Student: The target is a phosphohistidine phosphatase from Alkalispirochaeta, or possibly one domain of it: MTLLRHAEAHGGGLTRADRDRPLSEAGIGDARYLGAVLRALAPPPQAVYTSNALRTRETVTHLLDGWPGLVLEPEIDPDLYLAEAATIWDVAYSALLQWDHVWICAHNPGVTESVEHLCGNRIEQFPPAGVVRILFEDLLPSGTNGSLLFYHAPERALFRGPASAGGVA

The starting design is an 84-residue minibinder: SKAERDAAKVKEYKKEIKSYLAQILEMLRNSDAAIVKEEEKPYNNVKKTWEQYKDDDDIDMMRFLHQAASKLYKRVQKAVAASQ

The predicted pose of the binder on its target:
Amino acid sequence: MTLLRHAEAHGGGLTRADRDRPLSEAGIGDARYLGAVLRALAPPPQAVYTSNALRTRETVTHLLDGWPGLVLEPEIDPDLYLAEAATIWDVAYSALLQWDHVWICAHNPGVTESVEHLCGNRIEQFPPAGVVRILFEDLLPSGTNGSLLFYHAPERALFRGPASAGGVA
Amino acid sequence: SKAERDAAKVKEYKKEIKSYLAQILEMLRNSDAAIVKEEEKPYNNVKKTWEQYKDDDDIDMMRFLHQAASKLYKRVQKAVAASQ
């Protein structure tokens, strides 16, 4: 299982719905960068899930553009919008009943809490375009037996500090 | 009671899972080789897990199987429709 936080998005406005916030230009670049990284470090996904937020959908679109030859239609699942860790796991477990290599692009704090729940590894809050890869040797309904294979984020996301990285509306 | 509602829900899930898996199999038997190549493995995985747990009354496991079977059905149905 590969779990991603969406890349950097534009902030909320007074009249803009949170769901409709697009990626920034820097966020688009980071998403493409993740495509190249995951191509080098992971097998191709068999299924990819996003929330119905524009920023998660755009993150996956640009990520796939950064992986030449990978052709896949992502599934939009509205339940992933600002989902808690338990809901993220419900989507993931149903998908892992079908496939071995599943990606989920979602939101903080749910993605951060998912790593602690599934792996027992405490990490700092996921930066924008942060990614983890988790292995389940036995696929248990609880999911608490995950092994953290790697964690990665774009270098720029790590240096910008919590105000930039935590820009969730 | 809650126990009676849960037992009824488990029975409903099992009925729907069986129906989805039967319809998926029928669609795959009548589908182009490309659709079968993409969907045979996910179908076999869900079917195997269903056969392992079909006599259990675990509502959470039945909910997960129902969700997987439903998503698989909708995906195969869309692929078959697009191939027409």

How does it sit?

Tutor: All structures and effects here are a model's predictions, plausible but never checked by measurement. The binder's second helix lays P42, N45, V46 and T49 along target L97, Q98 and W99, while K41 pairs with target D100. On its third helix, M61, F64, Q67 and A68 cover a patch around target Y93, S94 and L97, flanked by salt bridges from R63 and K71. Each candidate modifies the best design so far, the template.

Student: Binder R75 hydrogen-bonds to target Q98 and rests against W99. What does R75H do?

Tutor: It is expected to reduce affinity sharply, and no reliable placement emerges. Histidine probably lacks the reach to replace arginine's contacts.

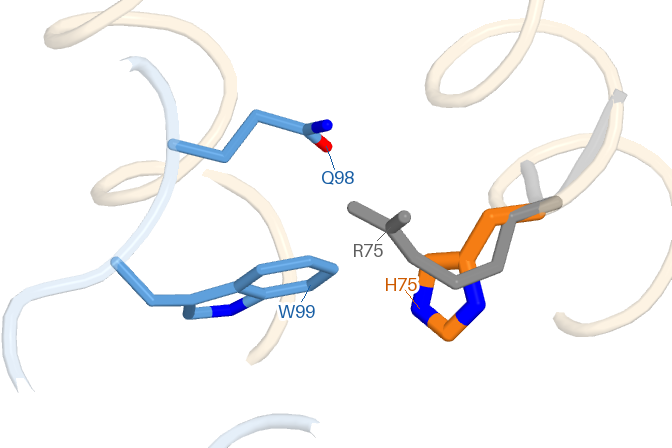
R75H overlaid on the template's pose near target Q98 and W99, with the old side chain gray, the new one orange and target residues blue. Throughout, dashed lines are the polar contacts of just the one model drawn; a bond that most other predictions lack is treated as absent in the text.

Student: What about Q67R, where the glutamine lies against target S94?

Tutor: This is predicted to be helpful and becomes the template. R67 touches target V91 and S94 and forms salt bridges with D77 and D79, while binder L65 gains contact with target L97. A long, positive side chain seems to suit this acidic patch.

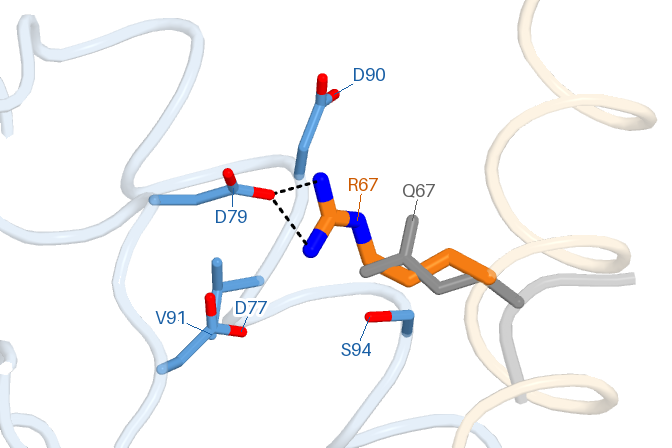
Q67R with target D77, D79, D90, V91 and S94.

Student: Binder L72 only grazes target Q98. And L72I?

Tutor: It is expected to enhance affinity, so it is kept. I72 now sits against target Q98, as does binder A68, and binder V46 reaches target L97. Isoleucine branches nearer the backbone, which may make the fit snugger.

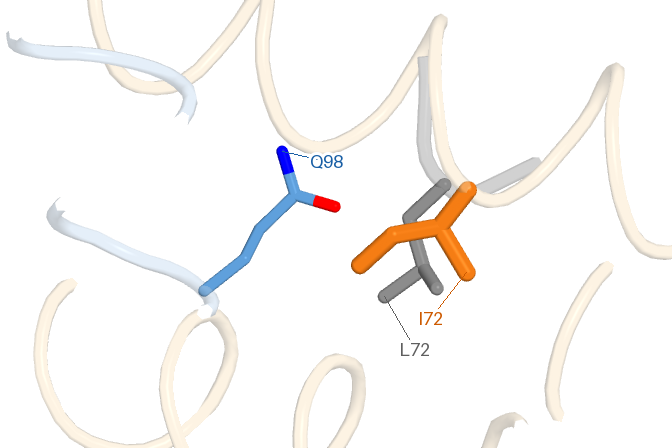
L72I beside target Q98.

Student: E12, on the binder's first helix, has no lasting target contact. Does E12Q matter?

Tutor: The prediction is that it is harmless, without a gain, and the template keeps E12. Glutamine makes no lasting contact either, probably explaining the indifference.

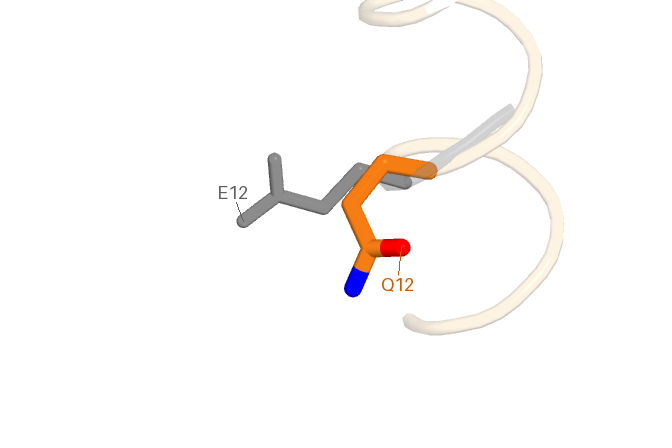
E12Q, with no target residue close enough to draw.

Student: Take P42T/K71L. The proline touches target Q98 and W99, and the lysine pairs with target E75 and D77.

Tutor: Together they are predicted to be very harmful, leaving no dependable pose. Lost proline packing, lost charge pairing or a poor leucine fit could each contribute, but the substitutions cannot be separated.

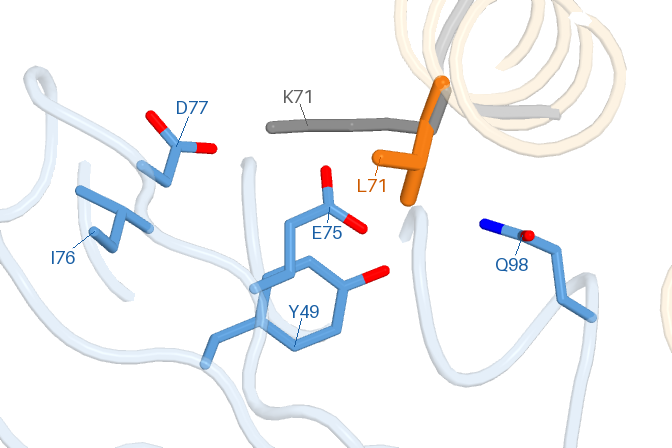
K71L overlaid on the template's pose near target Y49, E75, D77 and Q98.

Student: And R67M/R75F? Binder R67 pairs with target D77 and D79, and R75 now with target E75, besides touching Q98 and W99.

Tutor: Affinity is expected to fall steeply. The binder cannot be placed with confidence, plausibly because two nonpolar side chains leave those acids without their partners.

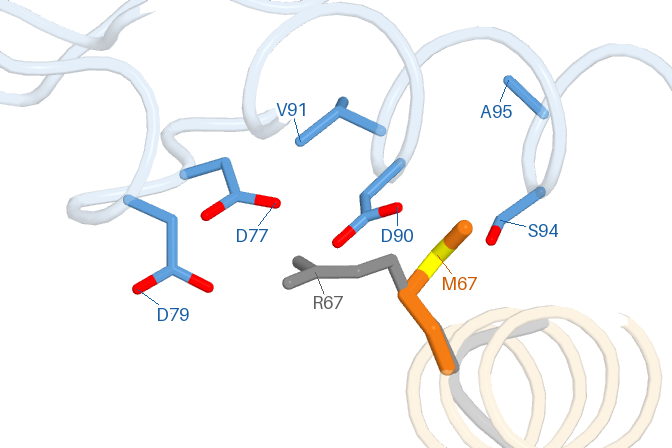
R67M overlaid on the template's pose near target D77, D79, V91 and S94.

Student: How about E38H/K71M? Binder E38 has no regular contact, while K71 pairs with target E75 and D77.

Tutor: The pair is expected to enhance affinity, and both enter the template. H38 leans on target W99. M71 gives up the salt bridges and nestles among target Y49, V91, S94 and Q98, though binder A68 loses target Q98. The new packing apparently outweighs the losses, but neither substitution can claim the credit alone.

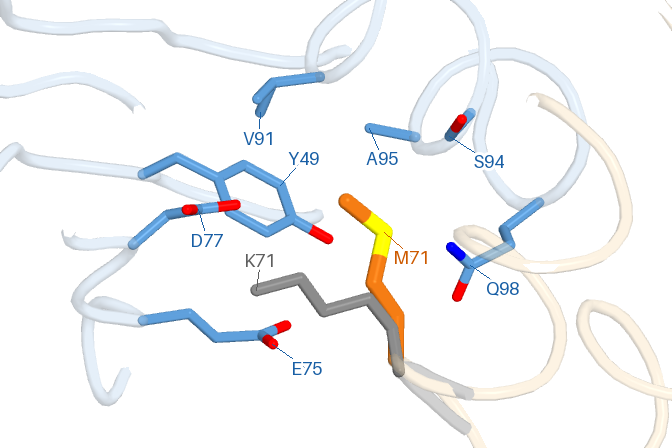
K71M with target Y49, E75, D77, V91, S94 and Q98.

Student: Binder K41 pairs with target D100, and V46 touches target L97. What happens with K41A/V46K?

Tutor: A large loss of affinity is predicted, with no trustworthy pose. Removing a salt bridge or putting a charge beside leucine could be responsible.

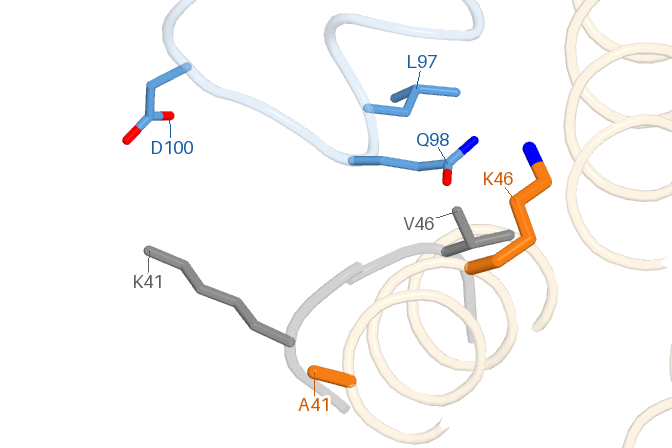
K41A/V46K with target L97, Q98 and D100.

Student: Binder L65 also touches target L97. What of L65A?

Tutor: It is predicted to be harmless but no improvement, so L65 stays. Alanine hardly reaches target L97, but binder T49 picks up that contact and M61 meets target P141, perhaps compensating.

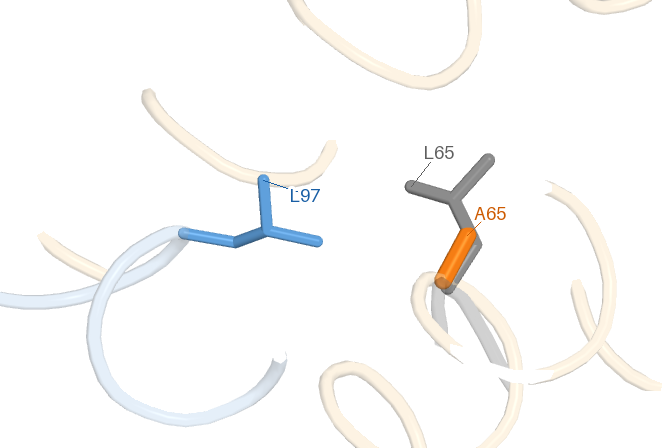
L65A beside target L97.

Student: And A68N, where the alanine sits against target S94 and L97?

Tutor: That is expected to reduce affinity greatly. The binder adopts a different pose, with N68 against target F150 and hydrogen-bonded to the backbone of Y151. The original spot probably cannot accommodate a larger, polar group, and new contacts need not mean a better interface.

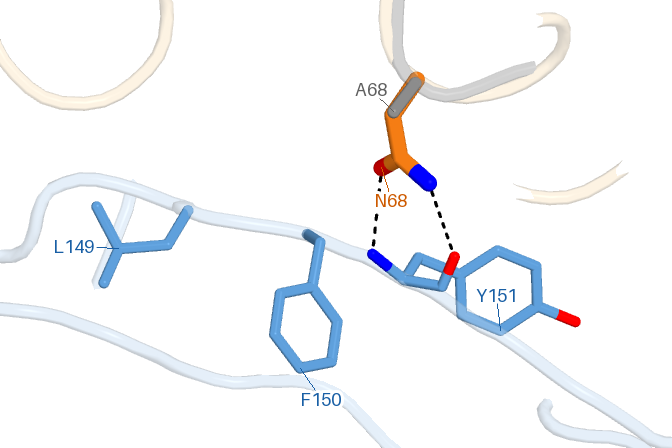
A68N near target L149, F150 and Y151, with the template overlaid on the new pose.

Student: Binder R75 still engages target E75, Q98 and W99. How does R75S fare?

Tutor: It is predicted to be harmful. Serine holds none of those contacts, and a salt bridge between binder K78 and target E73 also goes. As with histidine, the likely shortfall is in reach and charge.

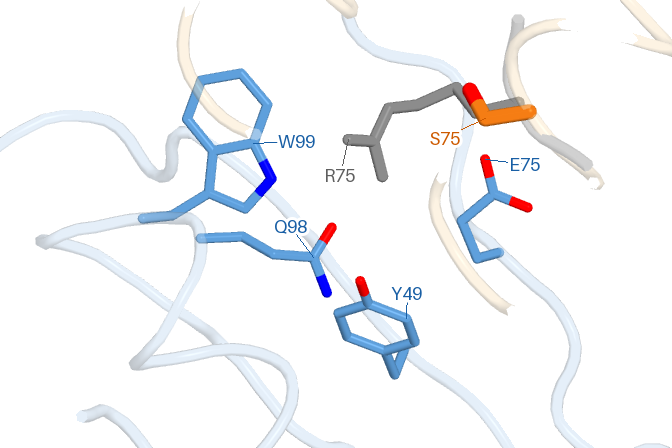
R75S with target Y49, E75, Q98 and W99.

Student: R67M/A68V changes the arginine paired with target D77 and D79 and the alanine against target S94 and L97. What follows?

Tutor: Predicted affinity drops markedly. The pose shifts, M67 merely brushes target S94, and binder H38, V46 and M61 each lose a contact, although V68 touches target S94, L97 and Q98. The missing salt bridges, the added bulk or both may be to blame.

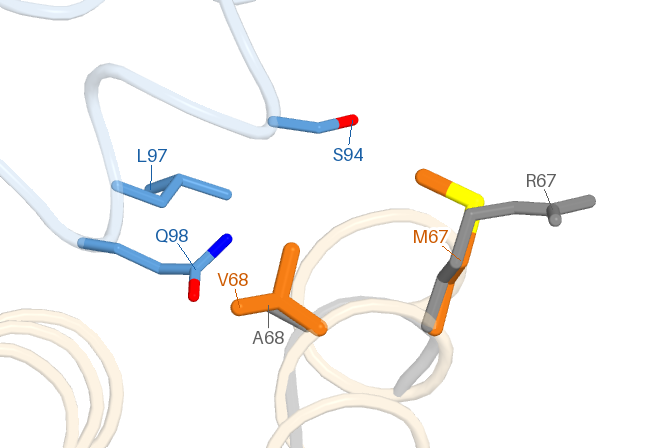
R67M/A68V near target S94, L97 and Q98, with the template overlaid on the new pose.

Student: Binder N45 hydrogen-bonds to the backbone of target Q98. What does N45H bring?

Tutor: It is predicted to be very harmful. Yet histidine keeps that bond, and only the contact between binder M71 and target Q98 disappears. The contacts do not explain so large an effect.

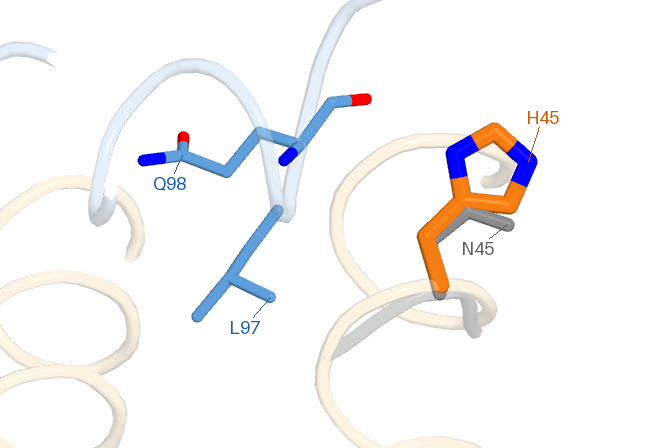
N45H with target L97 and Q98.

Student: Consider P42R/M61F. The proline lies on target Q98 and W99, the methionine on target Y93 and L97.

Tutor: This candidate is expected to reduce affinity severely. R42 keeps the same partners, while F61 trades target L97 for P141. Binder H38 loses target W99, and binder V46 loses target L97. Either bulkier residue might be disturbing the surrounding fit.

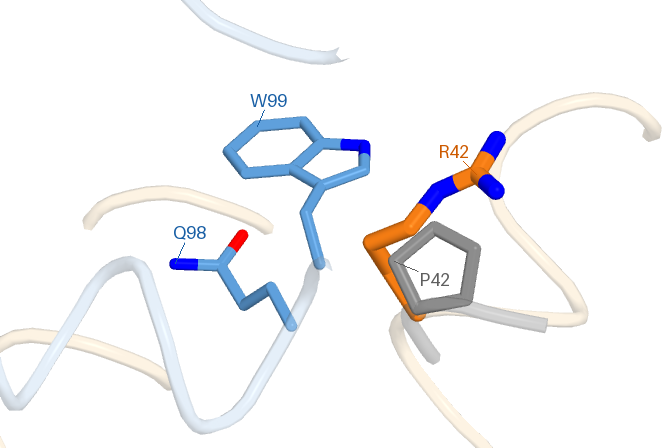
P42R with target Q98 and W99.

Student: And M61K/R63M, changing that methionine on target Y93 and L97 and the arginine paired with target D90?

Tutor: The predicted harm is large. K61 leaves its partners for target L140, which binder Y53 also meets. M63 scarcely reaches target D90, and binder K78 loses target E73. Charge on a nonpolar patch and an unpaired acid are both plausible causes.

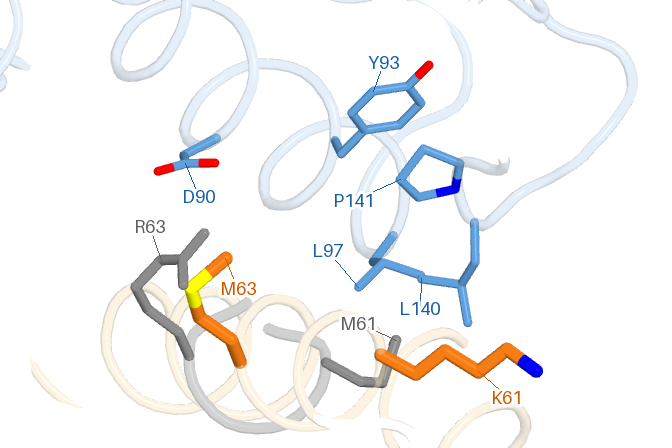
M61K/R63M with target D90, Y93, L97, L140 and P141.

Student: Which design comes out best overall?

Tutor: The one carrying E38H/Q67R/K71M/L72I, predicted to bind far better than the start, with a confidently modelled interface: SKAERDAAKVKEYKKEIKSYLAQILEMLRNSDAAIVKHEEKPYNNVKKTWEQYKDDDDIDMMRFLHRAASMIYKRVQKAVAASQ

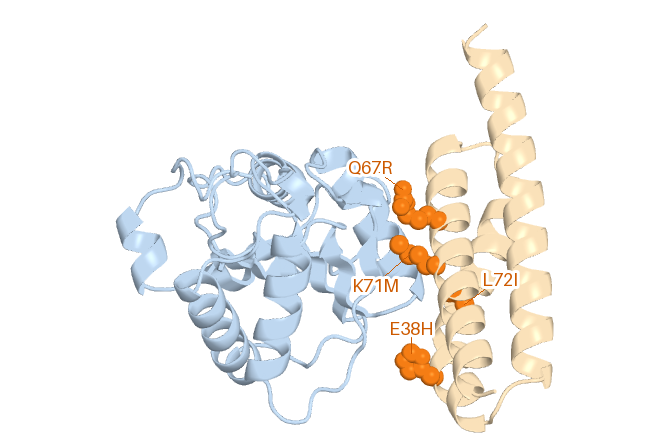
The final complex, with the target pale blue, the binder pale orange and the side chains of E38H/Q67R/K71M/L72I as orange spheres.

Student: So what does this target want from a binder?

Tutor: The predictions favor close nonpolar packing bordered by long, positive side chains. Binder M61, F64, A68, M71 and I72 cover the target helix from D90 to Q98, with small alanine preferred at 68. Arginine is favored at binder 67, facing target D77 and D79, and at 75, facing target E75, Q98 and W99. Asparagine is preferred over histidine at binder 45.

The predictions also favor keeping binder H38 and P42 against target W99, V46 against target L97, and K41 and R63 opposite acids, though these, like M61 and M71, are judged only from paired substitutions. Binder positions 12 and 65 appear tolerant. What the predictions discourage is replacing the interface arginines, enlarging position 68 and, more tentatively, placing charges against target Y93 and L97.